Researcher: The binder, a nanobody, covers a mix of loops, strands and a little helix on a serine hydrolase domain-containing protein from Umbelopsis.

The target sequence is MAPPQSSKLRILCLHGWMQNTEVMTRNMGAIINRFKDSIEFVIPNGTFELPTSMRPGRPTNTPLAAWMIPKRSDGGDLVELEGFSETMEFLVQFLSDQGPFDGILGFSQGAGLSVILMSILSHDDWRERYHVPDHVQPFRLGVILSGFMLYTPSYAEFYQQGKITTPTLHVYSRQDDIISIDRSLQLIDTMFTDAVHASHDLGHRVVATPQLIKDYERFFNRFVYIQPTSTL

The starting nanobody is QVQLVESGGGLVQAGGTLKLSCAASGSTSNIFFMAWYRQAPGKQRELVASIDIYDSTDYADSVKGRFTISKDNAENTLYLRMNSLKPEDTAVYYCKAYTFISKKTYEYWGQGTQVTVSS

This is the structural model for those sequences.
Amino acid sequence: MAPPQSSKLRILCLHGWMQNTEVMTRNMGAIINRFKDSIEFVIPNGTFELPTSMRPGRPTNTPLAAWMIPKRSDGGDLVELEGFSETMEFLVQFLSDQGPFDGILGFSQGAGLSVILMSILSHDDWRERYHVPDHVQPFRLGVILSGFMLYTPSYAEFYQQGKITTPTLHVYSRQDDIISIDRSLQLIDTMFTDAVHASHDLGHRVVATPQLIKDYERFFNRFVYIQPTSTL
Amino acid sequence: QVQLVESGGGLVQAGGTLKLSCAASGSTSNIFFMAWYRQAPGKQRELVASIDIYDSTDYADSVKGRFTISKDNAENTLYLRMNSLKPEDTAVYYCKAYTFISKKTYEYWGQGTQVTVSS
Repeated sequence: MAPPQSSKLRILCLHGWMQNTEVMTRNMGAIINRFKDSIEFVIPNGTFELPTSMRPGRPTNTPLAAWMIPKRSDGGDLVELEGFSETMEFLVQFLSDQGPFDGILGFSQGAGLSVILMSILSHDDWRERYHVPDHVQPFRLGVILSGFMLYTPSYAEFYQQGKITTPTLHVYSRQDDIISIDRSLQLIDTMFTDAVHASHDLGHRVVATPQLIKDYERFFNRFVYIQPTSTL
Repeated sequence: QVQLVESGGGLVQAGGTLKLSCAASGSTSNIFFMAWYRQAPGKQRELVASIDIYDSTDYADSVKGRFTISKDNAENTLYLRMNSLKPEDTAVYYCKAYTFISKKTYEYWGQGTQVTVSS
């Protein structure tokens, strides 16, 4: 039996490439703490476990993970993202079993995947193709951190079916040397009709400067349920 | 199915420079992560520097600012340029790669190349 309607928003959070639940939770620490009374952030591990920690100086208690694994041609070009079908099966099942979710938040690879998932949930033909149960509803909001289009020829269709109308907050950095600001702006221009922008100067990372916290507050407060006081 | 062959090690004076190479062959299109490890006498093998398929790099604190990892995708060769070498950098240096095939990761190691830094 589903619990009664919660006053908290529930936001599905997708971590970046070679991260995991532990890393994302730590990096979102200030955001989670600021909204702990109004938002539940749900941070599943990526579909594919990587066998060991692969980054110096960042010990974790759990292995790293990925949603998808890029492949290169012999000439060095990215030609495919392996594991998309399995990741979509996992995410659809997760939405069905652990939902409902009011929103989605993604960082880097997780941001790109979040945009595709938002599109899939909003189009009947893609909902059918990916076996999305009828009770799984489209998201009411999205938060896209260092976003870009996960573009290879096999995924181009997800960016050609019209724009996403779901309200979104997009966070990026001019100092991001992994996902250039131009790629994030191109995503926004191509895919979104109701986008709020926020920026920082700290490069390719999840951050919560005082100004960003205000930006998160302004955006999330559009959606937070307010319980009536018992003293009416 | 991936072979890794290191070269470029040797004896160098403190303050000197070396450039290590790791030539990859075989199923190289499936490589998504490469790294340099080192093992000094009497110590455990440690990760020195890494580079992923998106060219994101990371370094151990002990080598930051002195070592640079890079990759030539067309030649399937990983490099480690080591500047301002110290006696503490003396170790066997190993190349490592991870591949992803049929939903599984596989790891591969080179044979190692000796770096010796004299005071």

What does that surface offer?

Modeller: Hydrophobic target residues such as W17, F48, M54 and I69, along with charged ones such as R55, R72 and E86. All structures and outcomes here are model predictions, so experiments could show something different. Numbering is sequential along each chain, not by an antibody scheme. Replacements are always in the nanobody, and the residues they contact are the target's.

Researcher: Take D58E, F100P and K103M. In CDR2, D58 rests on P56. In CDR3, F100 contacts F48, I69 and E82, while K103 touches F48 and forms a salt bridge with E86. Does binding go down?

Modeller: Yes, it is predicted to drop. E58 gains salt bridges with target R55 and R58, and P100 keeps the same partners, but neutral M103 cannot pair with the charge on E86. That loss, or proline's constraint on the loop, may outweigh the gains.

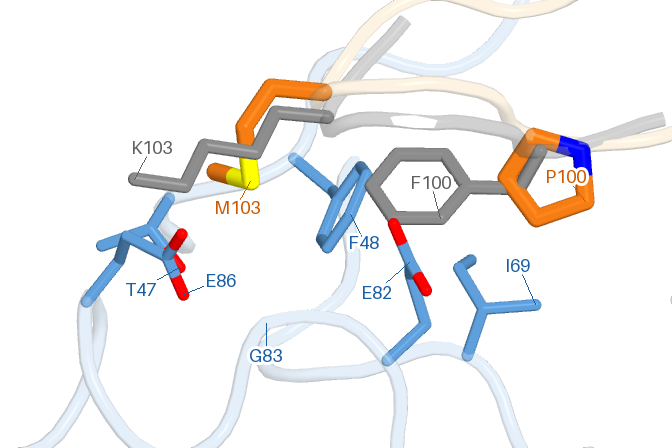
K103M and F100P near target F48, I69 and E86, with old side chains gray, new ones orange and target residues blue. Dashes in these pictures mark polar contacts in a single prediction; only those that persist from model to model count as bonds in the text.

Researcher: Do S29D, F33M and F100M weaken binding? In CDR1, S29 grazes K71 and R72, and F33 lies against M18 and M54. F100 has its three partners.

Modeller: Yes, in the prediction they do. D29 and M33 make much the same contacts as before, but M100 keeps only I69. A flexible chain probably covers this patch less well than a flat ring.

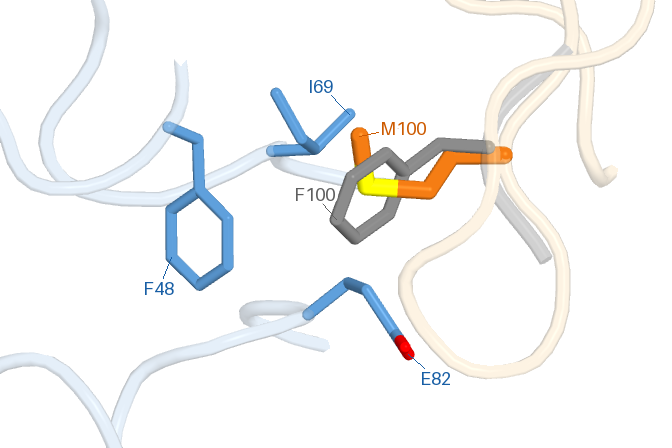
F100M beside target F48, I69 and E82.

Researcher: N30 in CDR1 hydrogen-bonds to K71, F33 contacts M18 and M54, and Y106 in CDR3 has no steady partner. True or false: N30S, F33V and Y106L would outperform the running best.

Modeller: True, according to the predictions, and all three are carried forward. S30 gives up the hydrogen bond, V33 still reaches both methionines, and L106 has no steady contact. These contacts don't explain the gain.

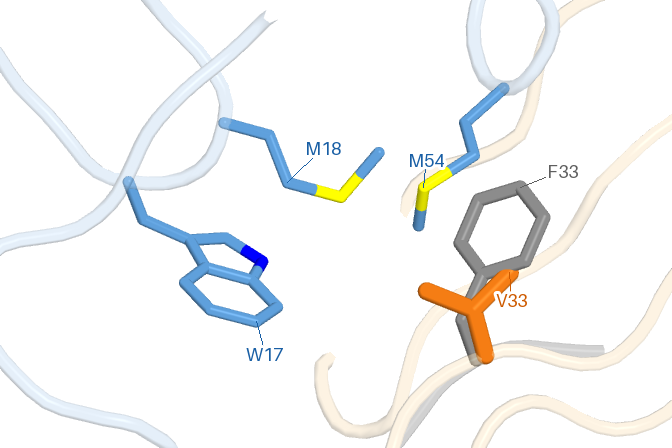
F33V with target W17, M18 and M54.

Researcher: S29 now has a backbone-to-backbone hydrogen bond with R72, and D55 in CDR2 has no lasting contact. S29T with D55G: gain, loss or wash?

Modeller: A predicted wash, so neither is kept. T29 preserves the bond and adds packing on R72, apparently too little to matter here. G55 has no steady partner either.

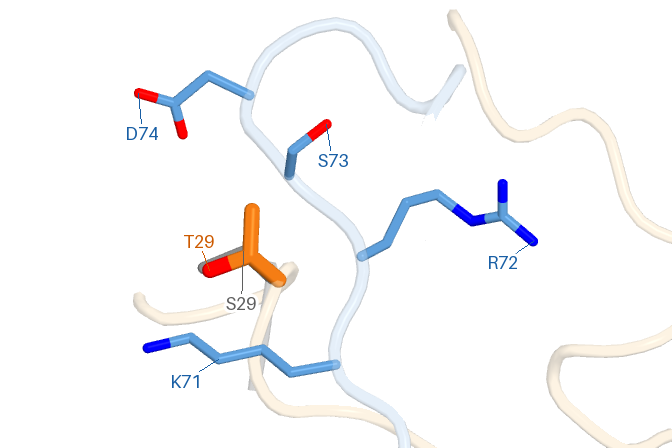
S29T beside target K71 to D74.

Researcher: What is the expected effect of D52E, F100L and T105V? D52 in CDR2 hydrogen-bonds to W17, F100 spans F48, I69 and E82, and T105 in CDR3 brushes E49 and L50.

Modeller: They are expected to diminish binding. E52 keeps the bond and adds M18, and V105 reaches P51. But L100, like methionine, holds only I69, and the nanobody's F32 loses I69. Thinner coverage of that patch is a likely cause.

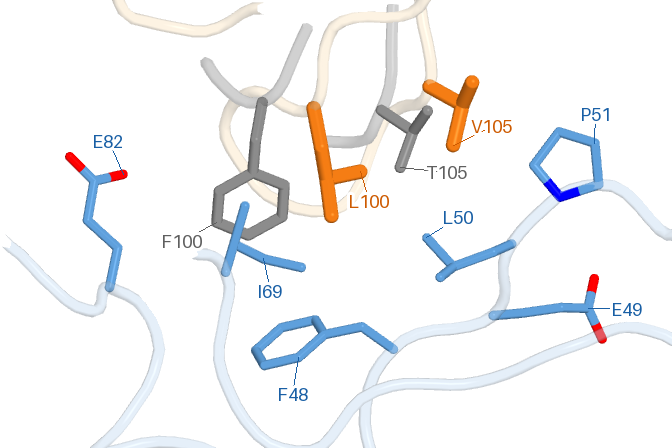
F100L and T105V near target F48, P51 and I69.

Researcher: Is the effect of S29D, F32W and F100P on affinity positive, negative or null? S29 bonds to R72, F32 in CDR1 sits among W17, L50, M54 and I69, and F100 is on its usual patch.

Modeller: Strongly negative in the prediction, with no reliable bound arrangement. D29 and P100 each allowed one earlier, so the bulkier W32 is a suspect, though the combination could be responsible.

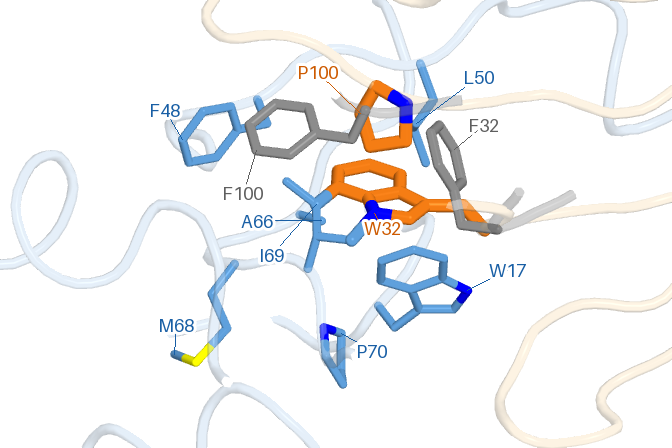
F32W and F100P with target W17, F48, L50 and I69.

Researcher: D58 now contacts R55 and P56, hydrogen-bonds to the G57 backbone and pairs with target R58. F100 still spans F48, I69 and E82. If I introduce D58G and F100V, does binding go down?

Modeller: Yes, predicted binding falls. G58 only skims P56, and V100 retains just I69. Both remove side-chain contacts, which new hydrogen bonds from nanobody Y37 and Y98 to target S53 seemingly cannot offset.

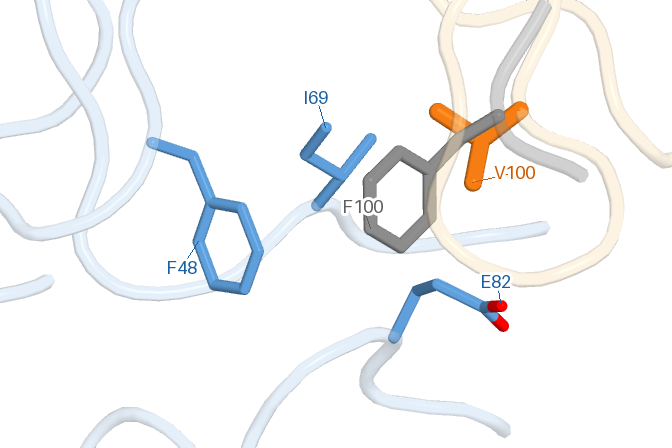
F100V beside target F48, I69 and E82.

Researcher: Do S29F, Y98F and T105V weaken binding? S29 bonds to R72, Y98 in CDR3 lies on P51 and M54, and T105 grazes E49 and L50.

Modeller: Yes, the model has it much weaker. The nanobody shifts: F29 has no steady contact, and F32 loses W17, L50 and I69, although F98 and V105 find hydrophobic partners. A large ring at position 29 may dislodge CDR1.

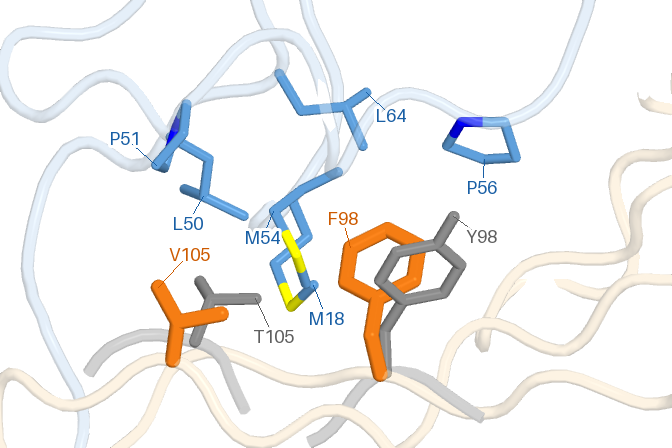
Y98F and T105V near target L50, P51 and M54, with the old binder laid onto the new pose.

Researcher: V33 contacts M18 and M54, Y98 contacts P51 and M54, and T105 remains at the edge of E49 and L50. True or false: V33F, Y98F and T105I would outperform the running best.

Modeller: False, the two are predicted to roughly tie, so the running best stays. F33 and F98 keep the same partners, and I105 rests on L50 and P51. This suggests that Y98F alone did not cause the previous variant's large drop.

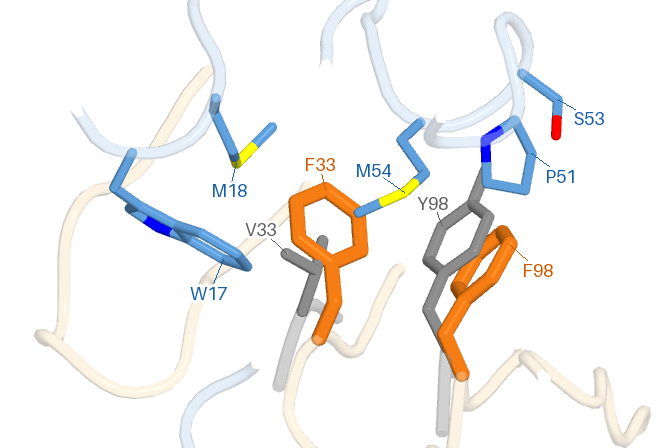
Y98F and V33F near target M18, P51 and M54.

Researcher: I101 in CDR3 has no steady partner, and T105 only brushes E49 and L50. I101K with T105F: gain, loss or wash?

Modeller: A predicted gain, and both join the running best. K101 makes no steady contact, while F105 settles against F48, L50, P51 and I69. Its ring probably covers hydrophobic surface that valine and isoleucine only partly reach, though no variant separates it from I101K.

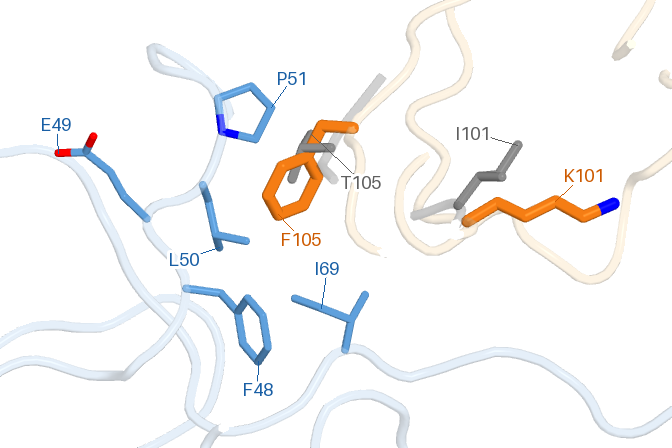
T105F and I101K with target F48, L50, P51 and I69.

Researcher: What should I expect from S29T, S50G and S102G? S29 bonds to R72, S50 in CDR2 hydrogen-bonds to the M54 backbone, and S102 in CDR3 has no stable contact.

Modeller: Enhanced binding is expected, and all three are kept. T29 adds packing on R72 and D74, G50 loses its bond, and G102 still has no partner. Nanobody Y37 gains a hydrogen bond to S53, and D58 one to the R55 backbone, while F32 and L47 lose M54. Since S29T was in an earlier tie, the glycines may help by letting the interface resettle.

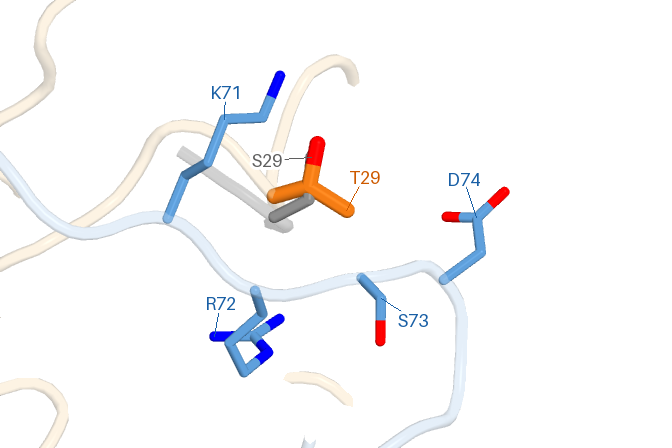
S29T beside target K71, R72, S73 and D74.

Researcher: In CDR2, I53 lies along P70, K71, R72 and V79, and T57 skims M54 and P56. F100 contacts F48, I69 and E82. Is the effect of I53M, T57F and F100Y positive, negative or null?

Modeller: Predicted to be sharply negative, and the model cannot place the nanobody with confidence. Added bulk or altered shape may disrupt the fit, but there are no contacts to show which replacement matters.

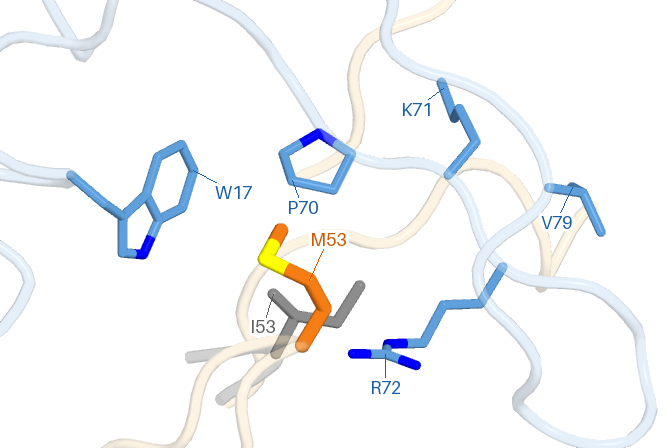
I53M with target P70, K71, R72 and V79.

Researcher: Y54 in CDR2 contacts W17, P70 and V79, and Y98 now rests on P51 and T52. With Y54V and Y98F, does binding go down?

Modeller: Yes, steeply in the prediction. V54 only grazes W17, R72 and L78, and T29 loses its backbone bond to R72. F98 contacts P51 and M54, as it did in the tie, so the missing ring at position 54 is the likelier cause.

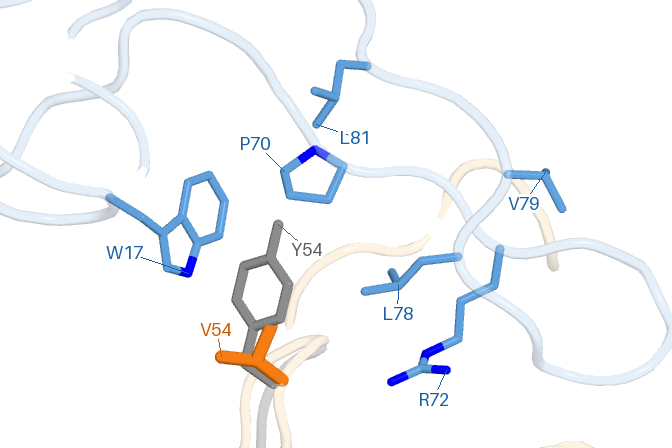
Y54V among target W17, P70, R72 and V79.

Researcher: Do I51R, S56R and F105Y weaken binding? In CDR2, I51 brushes M54, and S56 brushes M54 and P56. F105 covers F48, L50, P51 and I69.

Modeller: Yes, by a large predicted margin, and the nanobody moves. R51 has no steady contact, R56 reaches I178 and the W17 backbone, and Y105 loses F48 and I69. The hydroxyl may suit that hydrophobic patch poorly, or the long arginines may force the shift.

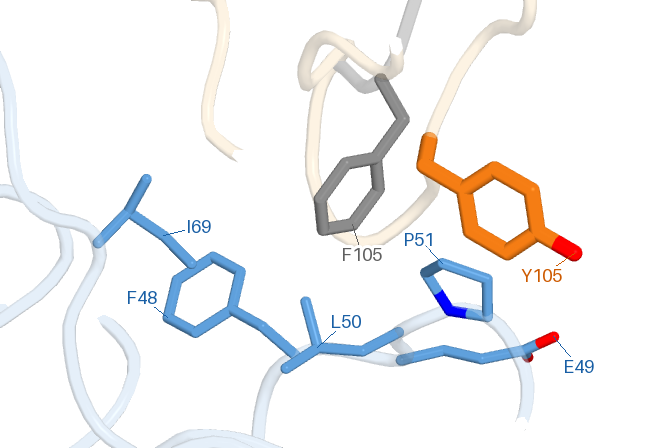
F105Y beside target F48, L50, P51 and I69.

Researcher: T28 in CDR1 has no steady partner, and S56 lightly touches M54 and P56. True or false: T28Q and S56Y would outperform the running best.

Modeller: False, this variant is predicted to underperform. Q28 grazes R72 and Y56 reaches I178, but nanobody Y37 loses its bond to S53, as it did with R56. A large residue at position 56 may unsettle the fit.

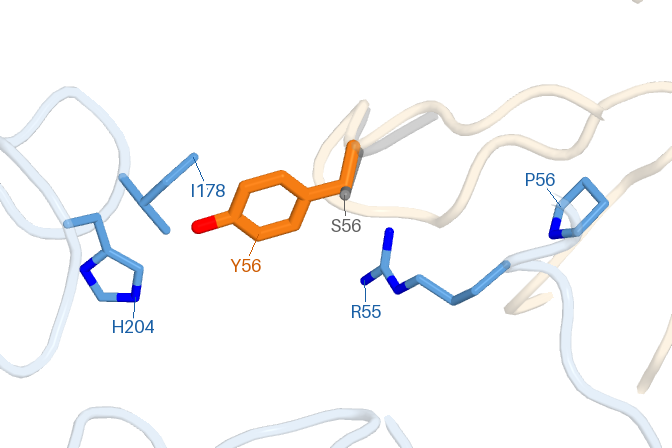
S56Y near target R55, P56, I178 and H204.

Researcher: F32 contacts W17 and I69, D58 lies along M54 to P56 and bonds to the R55 backbone, and K103 pairs with E86. F32I, D58H and K103R: gain, loss or wash?

Modeller: A large predicted loss. I32 keeps both partners and adds M54, H58 moves toward P56 and G57, and R103 preserves the salt bridge. Yet the nanobody shifts, costing T29 its backbone bond to R72 and Y54 its contact with V79. Keeping local contacts may not be enough to hold the overall fit.

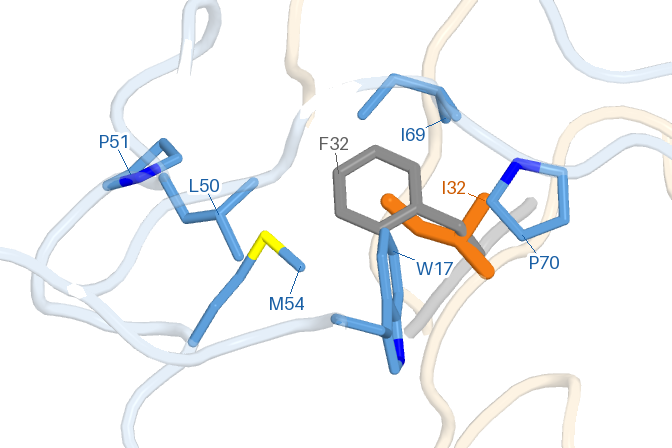
F32I among target W17, L50, M54 and I69.

Researcher: Which design is best overall?

Modeller: The one carrying S29T, N30S, F33V, S50G, I101K, S102G, T105F and Y106L. It is predicted to bind far better than the start, with a confidently modelled interface.

Its sequence is QVQLVESGGGLVQAGGTLKLSCAASGSTTSIFVMAWYRQAPGKQRELVAGIDIYDSTDYADSVKGRFTISKDNAENTLYLRMNSLKPEDTAVYYCKAYTFKGKKFLEYWGQGTQVTVSS

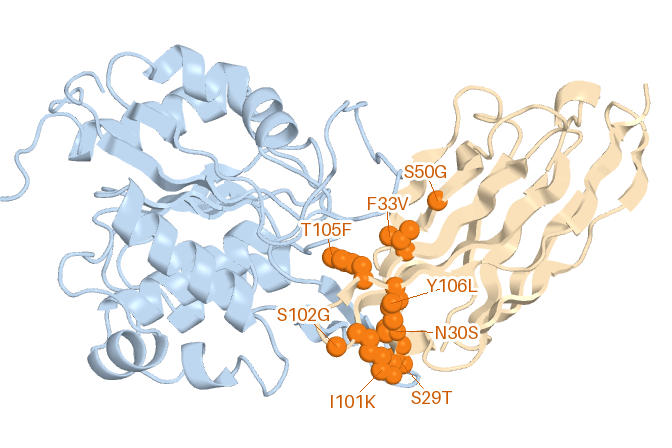
The whole final complex, with the target pale blue, the binder pale orange and side chains that differ from the start as orange spheres.

Researcher: What does this target want from a binder?

Modeller: The predictions favor phenylalanines at nanobody positions 32, 100 and 105, around target I69 and its hydrophobic neighbours. They also favor I53 and the ring of Y54 against the target's P70 and V79, with a small residue at position 29 bonding to the R72 backbone.

The preferred polar contacts run from nanobody D52 to W17, Y37 to S53, D58 to the R55 backbone and K103 to E86. Positions 33 and 98 appear more forgiving, and glycine suits 50 and 102 in the best design.

The predictions argue against replacing F32 or F100, shrinking Y54, or putting bulky residues at 29 or 56. Every variant combines replacements, so these preferences are inferences rather than isolated effects.